Antibody Fv designs against a Tindallia stage 0 sporulation protein A homolog

Target sequence, possibly a single domain of the protein: MKILIVNDSRFETLVLETMLKELGLQTNSCDEYNAIEKARSEAPDLILVNLYMKEINGDVLIEKLKKVLPKGIYVLTSSNEKELRTKMKSKNVTTILKTPASKKDLKEMVKKVSTDYLSQ

Starting Fv sequences: VH: DVQLQESGPSLVKPSQTLSLTCSVTGDSEIDDLWSWIRKFPGNRLEYMGFVSERGLTYYNPSLKSRISITRDTSKNQYYLDLNSVTTEDTATYYCANYNLEYWGQGTLVTVSA VL: DIVLTQSPATLSVTPGNSVSLSCRASQSVGRSLHWYQQKSHESPRLLIKYATTRESGIPSRFSGSGSGTDFTLSINSVETEDFGMYFCQQTWDEPLTFGGGTKLEIK

Folding the sequences together gives this model.
């Protein structure tokens, strides 16, 4: 499983990359500005998109990314749990993940979306 | 749930290596990135870096040539080594998780001839 | 490195009065700004995460506001247990950095 992290915080990206790498997952990252180009070139299976970013918010970016990678798994992340639950209602968002996340939280999220993907 | 405790020498001579241990107890299912932070005289705090359970590290660039953070997961212990210390490394040293939610009590290390 | 500038350096207050502590970042940190309390002979204690979210167990008299470069910690009706040091800290960019602190002391 290849994961693309879309986040404009360098530190949050570093933490997510470290934890996902420890789970044995391939990761790459970019900011919101480069997300569409990265999605085309890398063809990731799962895209972690931060909700609040300088250029574009993650929920809107996911709409654009789905046009390029319609079968991707889209996970919206934020420290704002209330706003995440509101955005979960979108057809474009596969699931949400509250940050800061533990390695256990990441493992459970990946297991859930992989199980759902396989049960199709 | 999680408790952290720093240990090591309280006095280190200049040019030596400062070595500290962080012991993590409590909820054994907490799987985190373990950080070191120091507080200088005058209340200045500096983030030093972290280590993962598999040994992946991040170091503050200001310390990169001198710092090593390692672990022994069988003991739930995490280690700080700071090489070639000077009196400017005198500080209280803390361990914490990566989002700085859980902190140890801190240990004062004095670097003096 | 992102510099966090806290003001005032020292704030003297009579218990029961309200105060506001300022933290200004040298560049935008979004909402990735956190507040810590450190009392004498204790380790830092997380009060407010992500600018506005109170950590579990923190009294409601503590609140945070702001985004981008300007942030405020407010303490409504200061109690005697509130005296000590207050630090802001950012998790936006590497390296993580802390403000220089504000000392809250009895007037």
């Amino acid at each position: 499983m290849k994961i693309l992290i879309v986040n404009d915080s360098r530190f949050e990206t570093l933490v997510l990359e470290t934890m996902l790498k420890e789970l044995g997952l391939q990761t790459n990252s970019c900011d919101e500005y480069n997300a569409i180009e990265k999605a085309r070139s890398e063809a990731p299976d799962l895209i972690l998109v931060n909700l609040y970013m300088k250029e574009i918010n993650g929920d809107v970016l996911i709409e654009k990314l789905k046009k390029v990678l319609p079968k991707g798994i889209y996970v919206l992340t934020s420290s704002n749990e209330k706003e995440l639950r509101t955005k979960m209602k979108s057809k474009n968002v596969t699931t949400i993940l509250k940050t800061p996340a533990s390695k256990k939280d990441l493992k459970e999220m990946v297991k859930k979306v992989s199980t759902d993907y396989l049960s199709q | 749930d999680v408790q952290l405790q720093e240990s090591g020498p309280s006095l280190v001579k200049p040019s030596q290596t400062l070595s500290l241990t962080c012991s993590v107890t409590g909820d054994s299912e907490i799987d985190d990135l373990w950080s070191w932070i120091r507080k200088f005289p005058g209340n200045r705090l500096e983030y030093m870096g972290f280590v993962s359970e598999r040994g992946l590290t991040y170091y503050n660039p200001s310390l990169k040539s001198r710092i090593s953070i390692t672990r022994d997961t069988s003991k739930n212990q995490y280690y700080l080594d700071l090489n070639s210390v000077t009196t400017e490394d005198t500080a209280t040293y803390y361990c914490a998780n990566y989002n700085l939610e859980y902190w140890g009590q801190g240990t004062l290390v004095t670097v003096s001839a | 490195d992102i510099v966090l500038t806290q003001s005032p350096a020292t704030l003297s207050v009579t218990p029961g009065n309200s105060v506001s502590l300022s933290c200004r970042a040298s560049q935008s940190v979004g909402r990735s700004l956190h507040w810590y309390q450190q009392k004498s002979h204790e380790s830092p204690r997380l009060l407010i995460k992500y600018a506005t979210t109170r950590e579990s167990g923190i009294p409601s008299r503590f609140s945070g506001s702001g985004s981008g470069t300007d942030f405020t910690l407010s303490i409504n009706s200061v109690e005697t247990e509130d005296f000590g040091m207050y630090f802001c800290q950012q998790t936006w960019d590497e390296p993580l950095t802390f403000g220089g602190g504000t000392k809250l002391e009895i007037k």

The site centred on a helical stretch of the target from Arg10 to Glu22, including the nonpolar Phe11, Leu14, Val15 and Met19. Around it lay loop residues Asp8, Ser9, Tyr52 to Lys54, Ser79 and Pro100, and the helical Lys103 and Lys104. All structures and changes in binding were computed, not measured. Numbering runs sequentially along each chain, without an antibody scheme, and residues with no heavy-chain or light-chain label belong to the target.

The first mutant combined heavy-chain p.Leu56Val and p.Tyr98Phe with light-chain p.Leu96Trp. Heavy-chain Leu56 had touched Thr18, and light-chain Leu96 had touched Phe11. Heavy-chain Tyr98, in CDR-H3, had rested on Val15, Met19 and Pro100 and hydrogen-bonded to the Ala101 backbone. The mutant was predicted to bind far more weakly than the start. It could not be placed reliably on the target, so loss of the hydroxyl and crowding by tryptophan remained only possible causes.

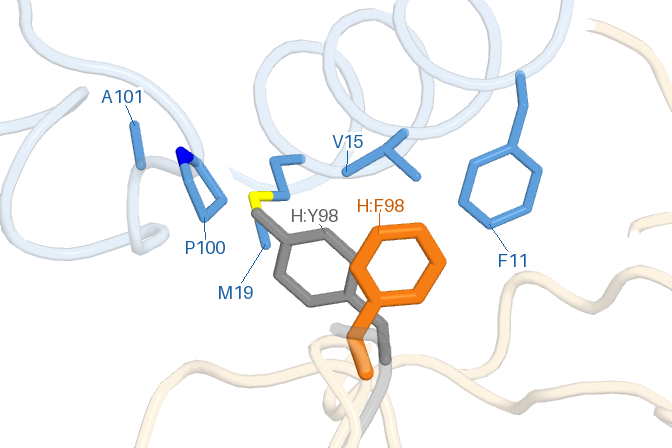
Heavy-chain p.Tyr98Phe, overlaid on the earlier pose near Phe11, Val15, Met19, Pro100 and Ala101, with the old side chain gray, the new one orange and target residues blue. Each close-up shows one of several predicted models, with close polar atoms joined by dashes; only those that persist from model to model count as bonds in the text.

Light-chain p.Arg31His, p.Thr91Leu and p.Leu96Ile replaced, respectively, a residue grazing Tyr52, one grazing Ser9, Phe11 and Glu12, and one lying against Phe11. Predicted binding was about unchanged. The histidine made no lasting contact, while both new aliphatic residues met Phe11, which seemed to accept different nonpolar shapes.

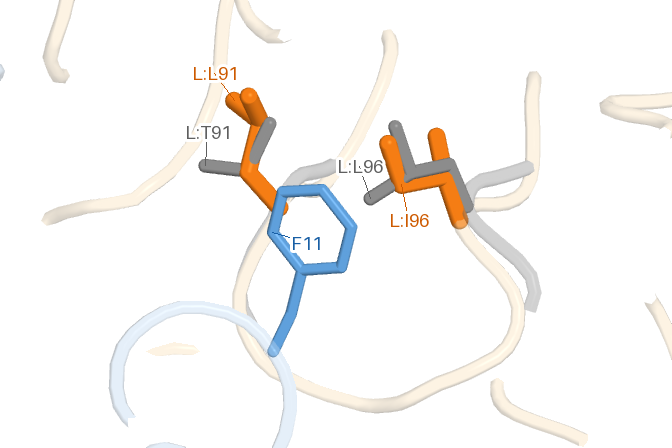
Light-chain p.Thr91Leu and p.Leu96Ile beside Phe11.

Heavy-chain p.Leu33Gly removed a CDR-H1 side chain that had covered Val15 and Met19. This mutant was predicted to bind much more weakly. Glycine held neither contact, and heavy-chain CDR-H2 lost some contacts with Leu14 and Glu22. Stripping the side chain probably left the nonpolar helix face poorly covered and loosened the neighbouring loop.

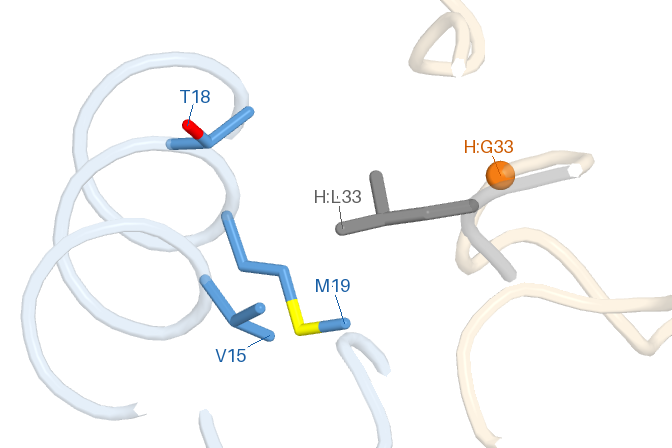
Heavy-chain p.Leu33Gly near Val15, Thr18 and Met19.

Light-chain p.Trp92Tyr changed a CDR-L3 residue that lay on Asp8 and Ser9 and used its backbone to hydrogen-bond with Ser9, Arg10 and Phe11. The mutant was predicted to bind more tightly and became the best design so far. Tyrosine kept those interactions and added hydrogen bonds to the side chain and backbone of Asp8. A smaller ring bearing a hydroxyl likely suited this polar loop.

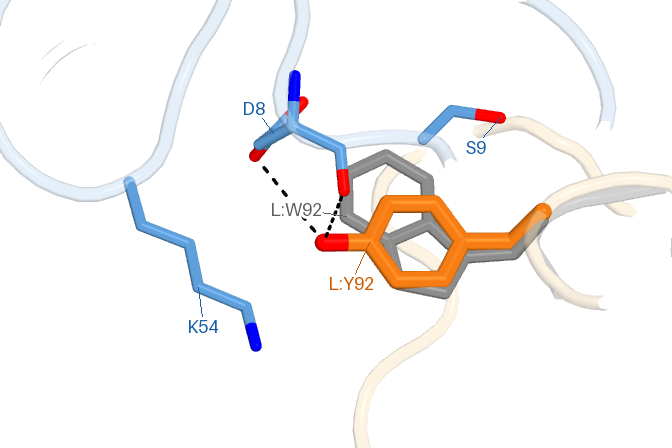
Light-chain p.Trp92Tyr with Asp8, Ser9 and Lys54.

Heavy-chain p.Phe50Asn was tried with light-chain p.Thr91Leu and p.Leu96Asp. All the old residues had been near Phe11, the threonine only marginally, and the phenylalanine had also touched Leu14. The mutant was predicted to bind far more weakly than the best design so far, and no dependable pose emerged. Since that leucine replacement had been tolerated earlier, the polar and charged groups aimed at a nonpolar patch were the likelier cause.

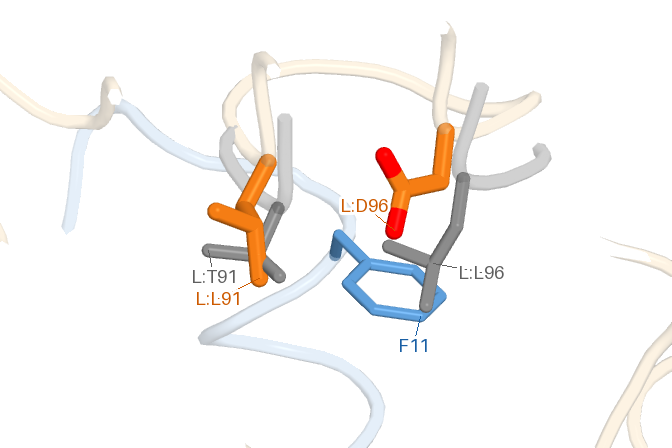
Light-chain p.Thr91Leu and p.Leu96Asp near Phe11.

Heavy-chain p.Leu33Pro, p.Glu53Tyr and p.Leu56Thr came next. In that order, the old residues had touched Val15, Thr18 and Met19, formed a salt bridge with Lys103, and touched Thr18 and Glu22. The prediction showed little change. Proline retained Met19, threonine retained Thr18, and tyrosine only brushed the target. Unlike glycine, proline still offered nonpolar surface, which may explain its acceptance.

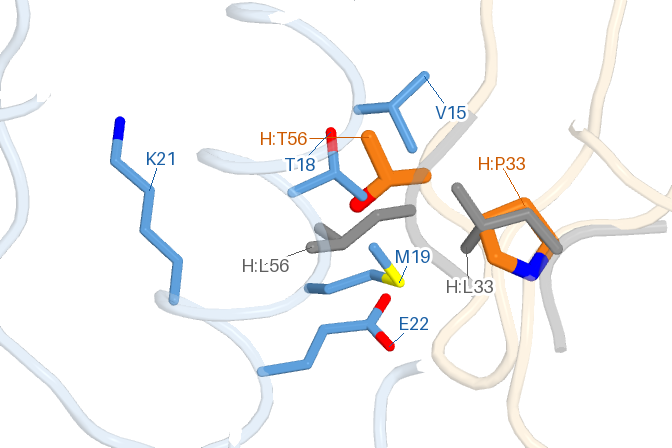
Heavy-chain p.Leu33Pro and p.Leu56Thr along Val15, Thr18, Met19, Lys21 and Glu22.

Heavy-chain p.Asp31Glu and p.Phe50Tyr were combined with light-chain p.Tyr92Pro. The aspartate had paired with Lys103, the phenylalanine had met Phe11 and Leu14, and the tyrosine had engaged Asp8 through Phe11. This combination was predicted to bind much more weakly. The glutamate lost contact, although the new tyrosine gained hydrogen bonds to Thr18 and the Leu14 backbone. Proline kept only Ser9 packing and a backbone bond to Arg10, and the salt bridge from light-chain Asp93 to Arg10 disappeared. Lacking both an aromatic ring and a backbone NH, proline was the leading suspect.

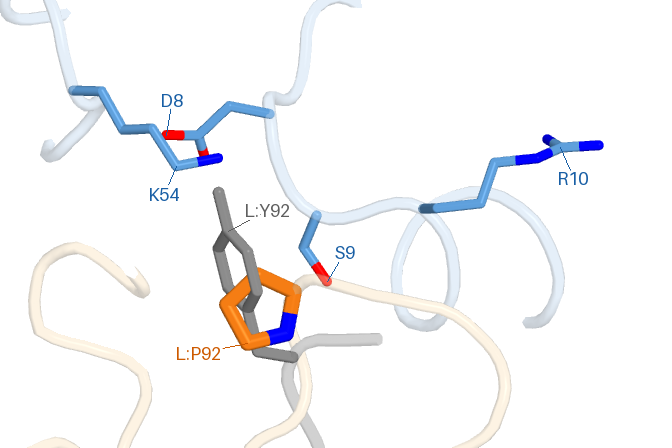
Light-chain p.Tyr92Pro with Asp8, Ser9, Arg10 and Lys54.

Heavy-chain p.Arg54Lys altered a residue bonded to Glu22, while light-chain p.Ser32Tyr and p.Thr53Gln altered residues with no stable target contact. Predicted to bind more tightly, this mutant became the best design so far. Lysine preserved the Glu22 interactions, and glutamine hydrogen-bonded to Ser79. The new tyrosine lay against Asp8, Ser9 and Glu12 and bonded to Asn7, Asp8 and Asn50, while light-chain Tyr92 gave up its bonds to Asp8. The longer light-chain side chains probably helped by reaching unused surface, though neither was tested alone.

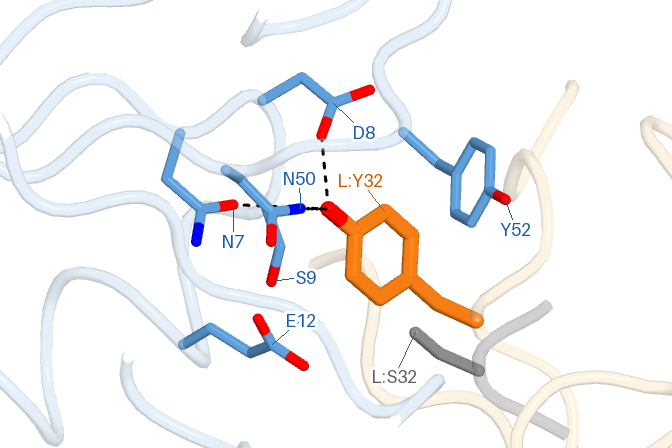
Light-chain p.Ser32Tyr among Asn7, Asp8, Ser9, Glu12, Asn50 and Tyr52.

Heavy-chain p.Ser52Gln and light-chain p.Tyr50Phe and p.Tyr92Phe replaced side chains that had hydrogen-bonded to Glu22, Glu12 and Lys54, respectively. The mutant was predicted to bind more weakly. Glutamine still bonded to Glu22 and also touched Thr18, but the phenylalanines lost the bonds to Glu12 and Lys54 while retaining most of their packing. Either the missing hydroxyls or the bulkier glutamine could have been responsible.

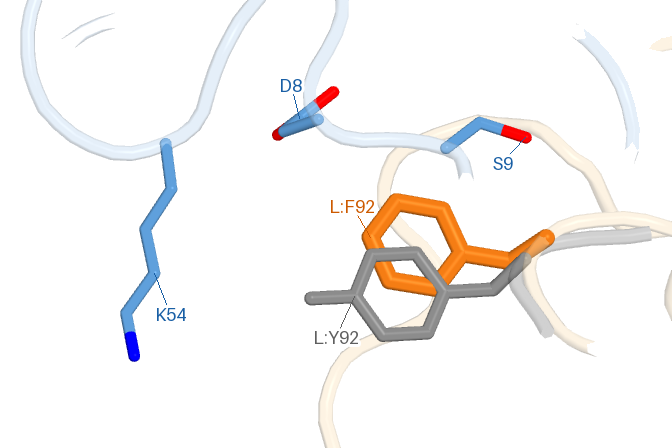
Light-chain p.Tyr92Phe near Asp8, Ser9 and Lys54.

Light-chain p.Tyr92Phe was then paired with light-chain p.Gln53Glu, at the Ser79 contact, and heavy-chain p.Tyr58His, at a Leu14 contact. Binding was predicted to stay about level. Glutamate and histidine kept their predecessors' partners, and phenylalanine again lost Lys54. That hydroxyl appeared dispensable in this background, shifting suspicion for the previous decline toward the other replacements.

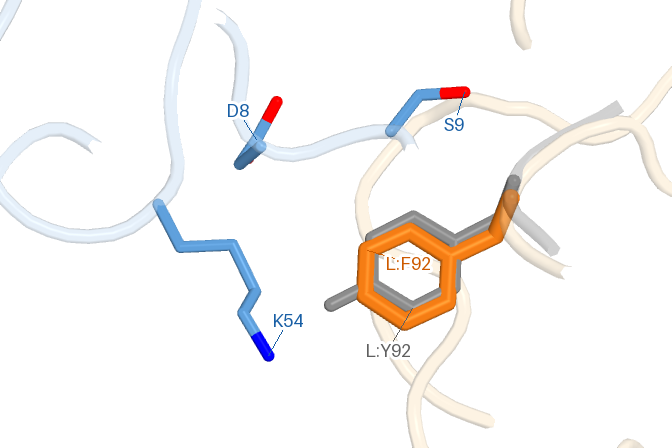
Light-chain p.Tyr92Phe beside Asp8, Ser9 and Lys54.

Heavy-chain p.Asp31Glu, on its own, lengthened an acid that had paired with Lys103 while sitting near the like-charged Glu22. It made no appreciable difference to predicted binding. Glutamate still touched Lys103 but formed its salt bridge with Lys107, apparently an even exchange.

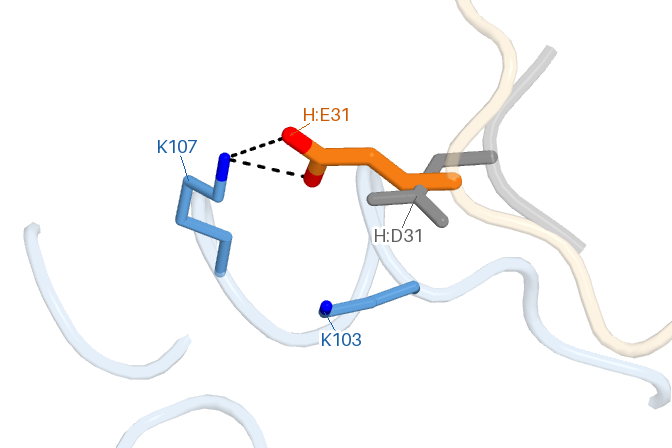
Heavy-chain p.Asp31Glu with Lys103 and Lys107.

Light-chain p.Ser28Tyr, p.Tyr32Phe and p.Glu94Ile followed. The serine had grazed Lys54, the tyrosine had bonded to Asn7, Asp8 and Asn50, and the glutamate had formed a salt bridge with Arg10. The mutant was predicted to bind more tightly and was carried forward as the best design so far. The new tyrosine settled against Lys54, phenylalanine stayed on Ser9 and Glu12, and isoleucine met Arg10 and Phe11. Light-chain Tyr92 regained a bond to Asp8. Added nonpolar contact plausibly outweighed the lost polar interactions, but no replacement could be credited individually.

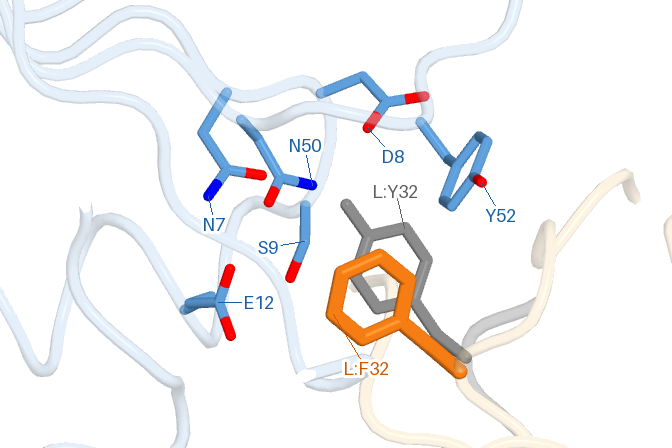
Light-chain p.Tyr32Phe among Asn7, Asp8, Ser9, Glu12, Asn50 and Tyr52.

Heavy-chain p.Glu29Trp and p.Asn99Trp and light-chain p.Asp93Tyr replaced, in order, a salt bridge to Lys104, a contact with Pro100 and a salt bridge to Arg10. Predicted binding remained similar. The tryptophans lay against Lys104 and Pro100, while tyrosine only skimmed Phe11. The salt bridges either contributed little or were offset by the larger rings.

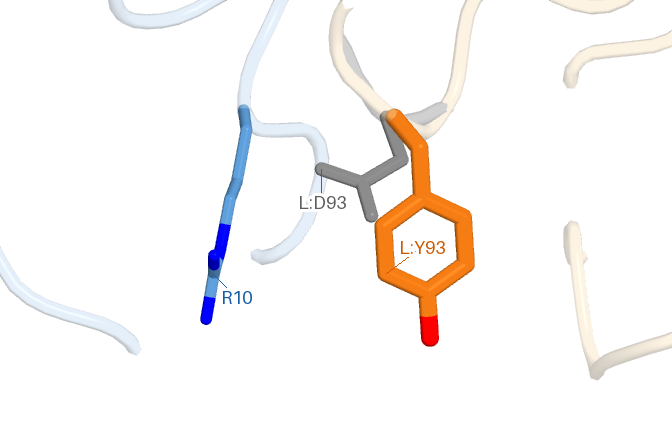
Light-chain p.Asp93Tyr near Arg10.

Heavy-chain p.Asp31Glu was tested alone in this background, where the aspartate only brushed Lys103. The prediction hardly moved. Glutamate found no steady partner, as might be expected at the edge of the site.

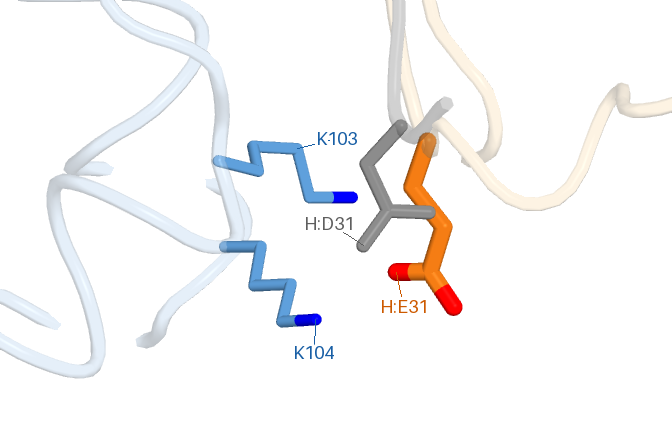
Heavy-chain p.Asp31Glu near Lys103 and Lys104.

Heavy-chain p.Asp31Lys and p.Gly55Asp changed residues marginally touching Lys103 and Glu22, and light-chain p.Phe32Met changed the ring on Ser9 and Glu12. The mutant was predicted to bind about as tightly as the best design so far. Lysine made no lasting contact, aspartate stayed marginal, and methionine took over the ring's contacts, suggesting that bulk mattered more there than aromaticity.

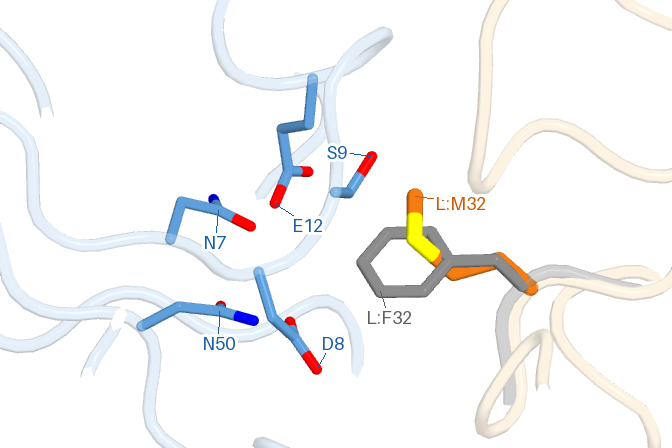
Light-chain p.Phe32Met among Asn7, Asp8, Ser9, Glu12 and Asn50.

Heavy-chain p.Asp31Glu, p.Leu33Pro and p.Leu56Thr were then combined. The aspartate had grazed Lys103, the first leucine had covered Val15 and Met19, and the second had spanned Thr18, Lys21 and Glu22. No clear change in binding was predicted. Glutamate paired with Lys107, proline kept Met19, and threonine touched Thr18 and bonded to Glu22. Heavy-chain Phe50 picked up Phe11 and Val15, perhaps compensating for the smaller side chains.

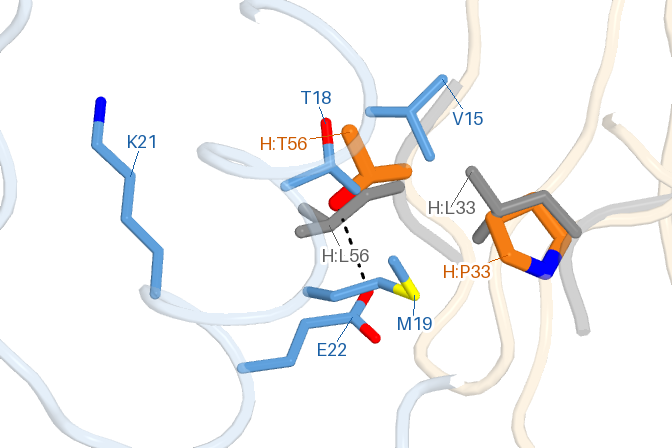
Heavy-chain p.Leu56Thr and p.Leu33Pro along Val15, Thr18, Met19, Lys21 and Glu22.

Heavy-chain p.Phe50Trp enlarged the ring resting on Leu14. Predicted binding was essentially the same. Tryptophan reached Phe11 and Val15 as well, and the contacts did not explain why this brought no gain.

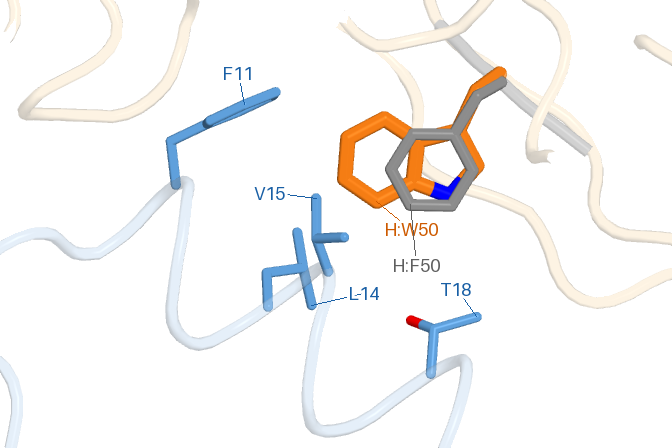
Heavy-chain p.Phe50Trp beside Phe11, Leu14, Val15 and Thr18.

Heavy-chain p.Phe50Ile, p.Ser52Gly and p.Asn99Tyr replaced residues that had touched Leu14, bonded to Glu22 and touched Pro100, respectively. This mutant was also predicted to bind comparably. Isoleucine lost steady contact, glycine only grazed Glu22, and tyrosine kept Pro100. The backbone of heavy-chain Glu53 gained a bond to Glu22, which may have offset the losses.

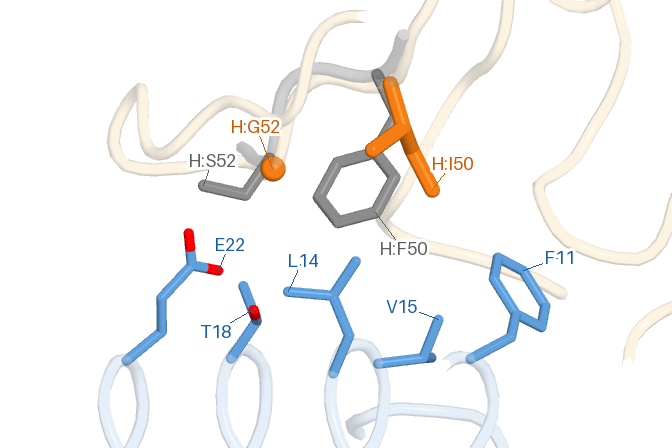
Heavy-chain p.Phe50Ile and p.Ser52Gly near Phe11, Leu14, Val15, Thr18 and Glu22.

The best design overall carried heavy-chain p.Arg54Lys and light-chain p.Ser28Tyr, p.Ser32Phe, p.Thr53Gln, p.Trp92Tyr and p.Glu94Ile. It was predicted to bind far more tightly than the start, with a confidently modelled interface.

Final Fv sequences: VH: DVQLQESGPSLVKPSQTLSLTCSVTGDSEIDDLWSWIRKFPGNRLEYMGFVSEKGLTYYNPSLKSRISITRDTSKNQYYLDLNSVTTEDTATYYCANYNLEYWGQGTLVTVSA VL: DIVLTQSPATLSVTPGNSVSLSCRASQYVGRFLHWYQQKSHESPRLLIKYATQRESGIPSRFSGSGSGTDFTLSINSVETEDFGMYFCQQTYDIPLTFGGGTKLEIK

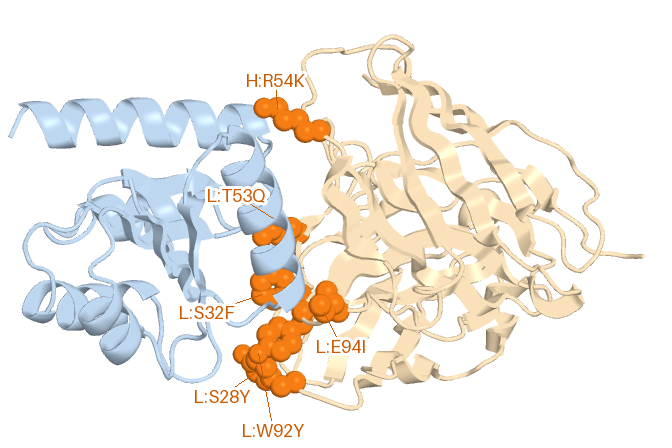
The final complex, with the target pale blue, the binder pale orange and side chains that differ from the start as orange spheres.

The predictions favored nonpolar cover over the target's helix: leucine or proline at heavy-chain 33 against Met19, and aliphatic residues at light-chain 94 and 96 against Phe11. Heavy-chain Tyr98 spanned Phe11, Val15, Met19 and Pro100, although its importance was never isolated. Around the target's loops, they favored an aromatic residue at light-chain 92, with tyrosine ahead of tryptophan and its backbone bonded to Ser9 and Arg10. The improved designs also placed a bulky residue at light-chain 32, tyrosine at light-chain 28 against Lys54, and a hydrogen-bonding side chain at light-chain 53 toward Ser79. Heavy-chain CDR-H2 held Glu22, partly through backbone bonds.

The predictions disfavored glycine at heavy-chain 33. Less certainly, because they came in combinations, they disfavored proline at light-chain 92, aspartate or tryptophan at light-chain 96, asparagine at heavy-chain 50, and loss of the hydroxyl from heavy-chain Tyr98. Adjusting charges near Lys103 and Lys104 or enlarging heavy-chain Phe50 offered no predicted gain.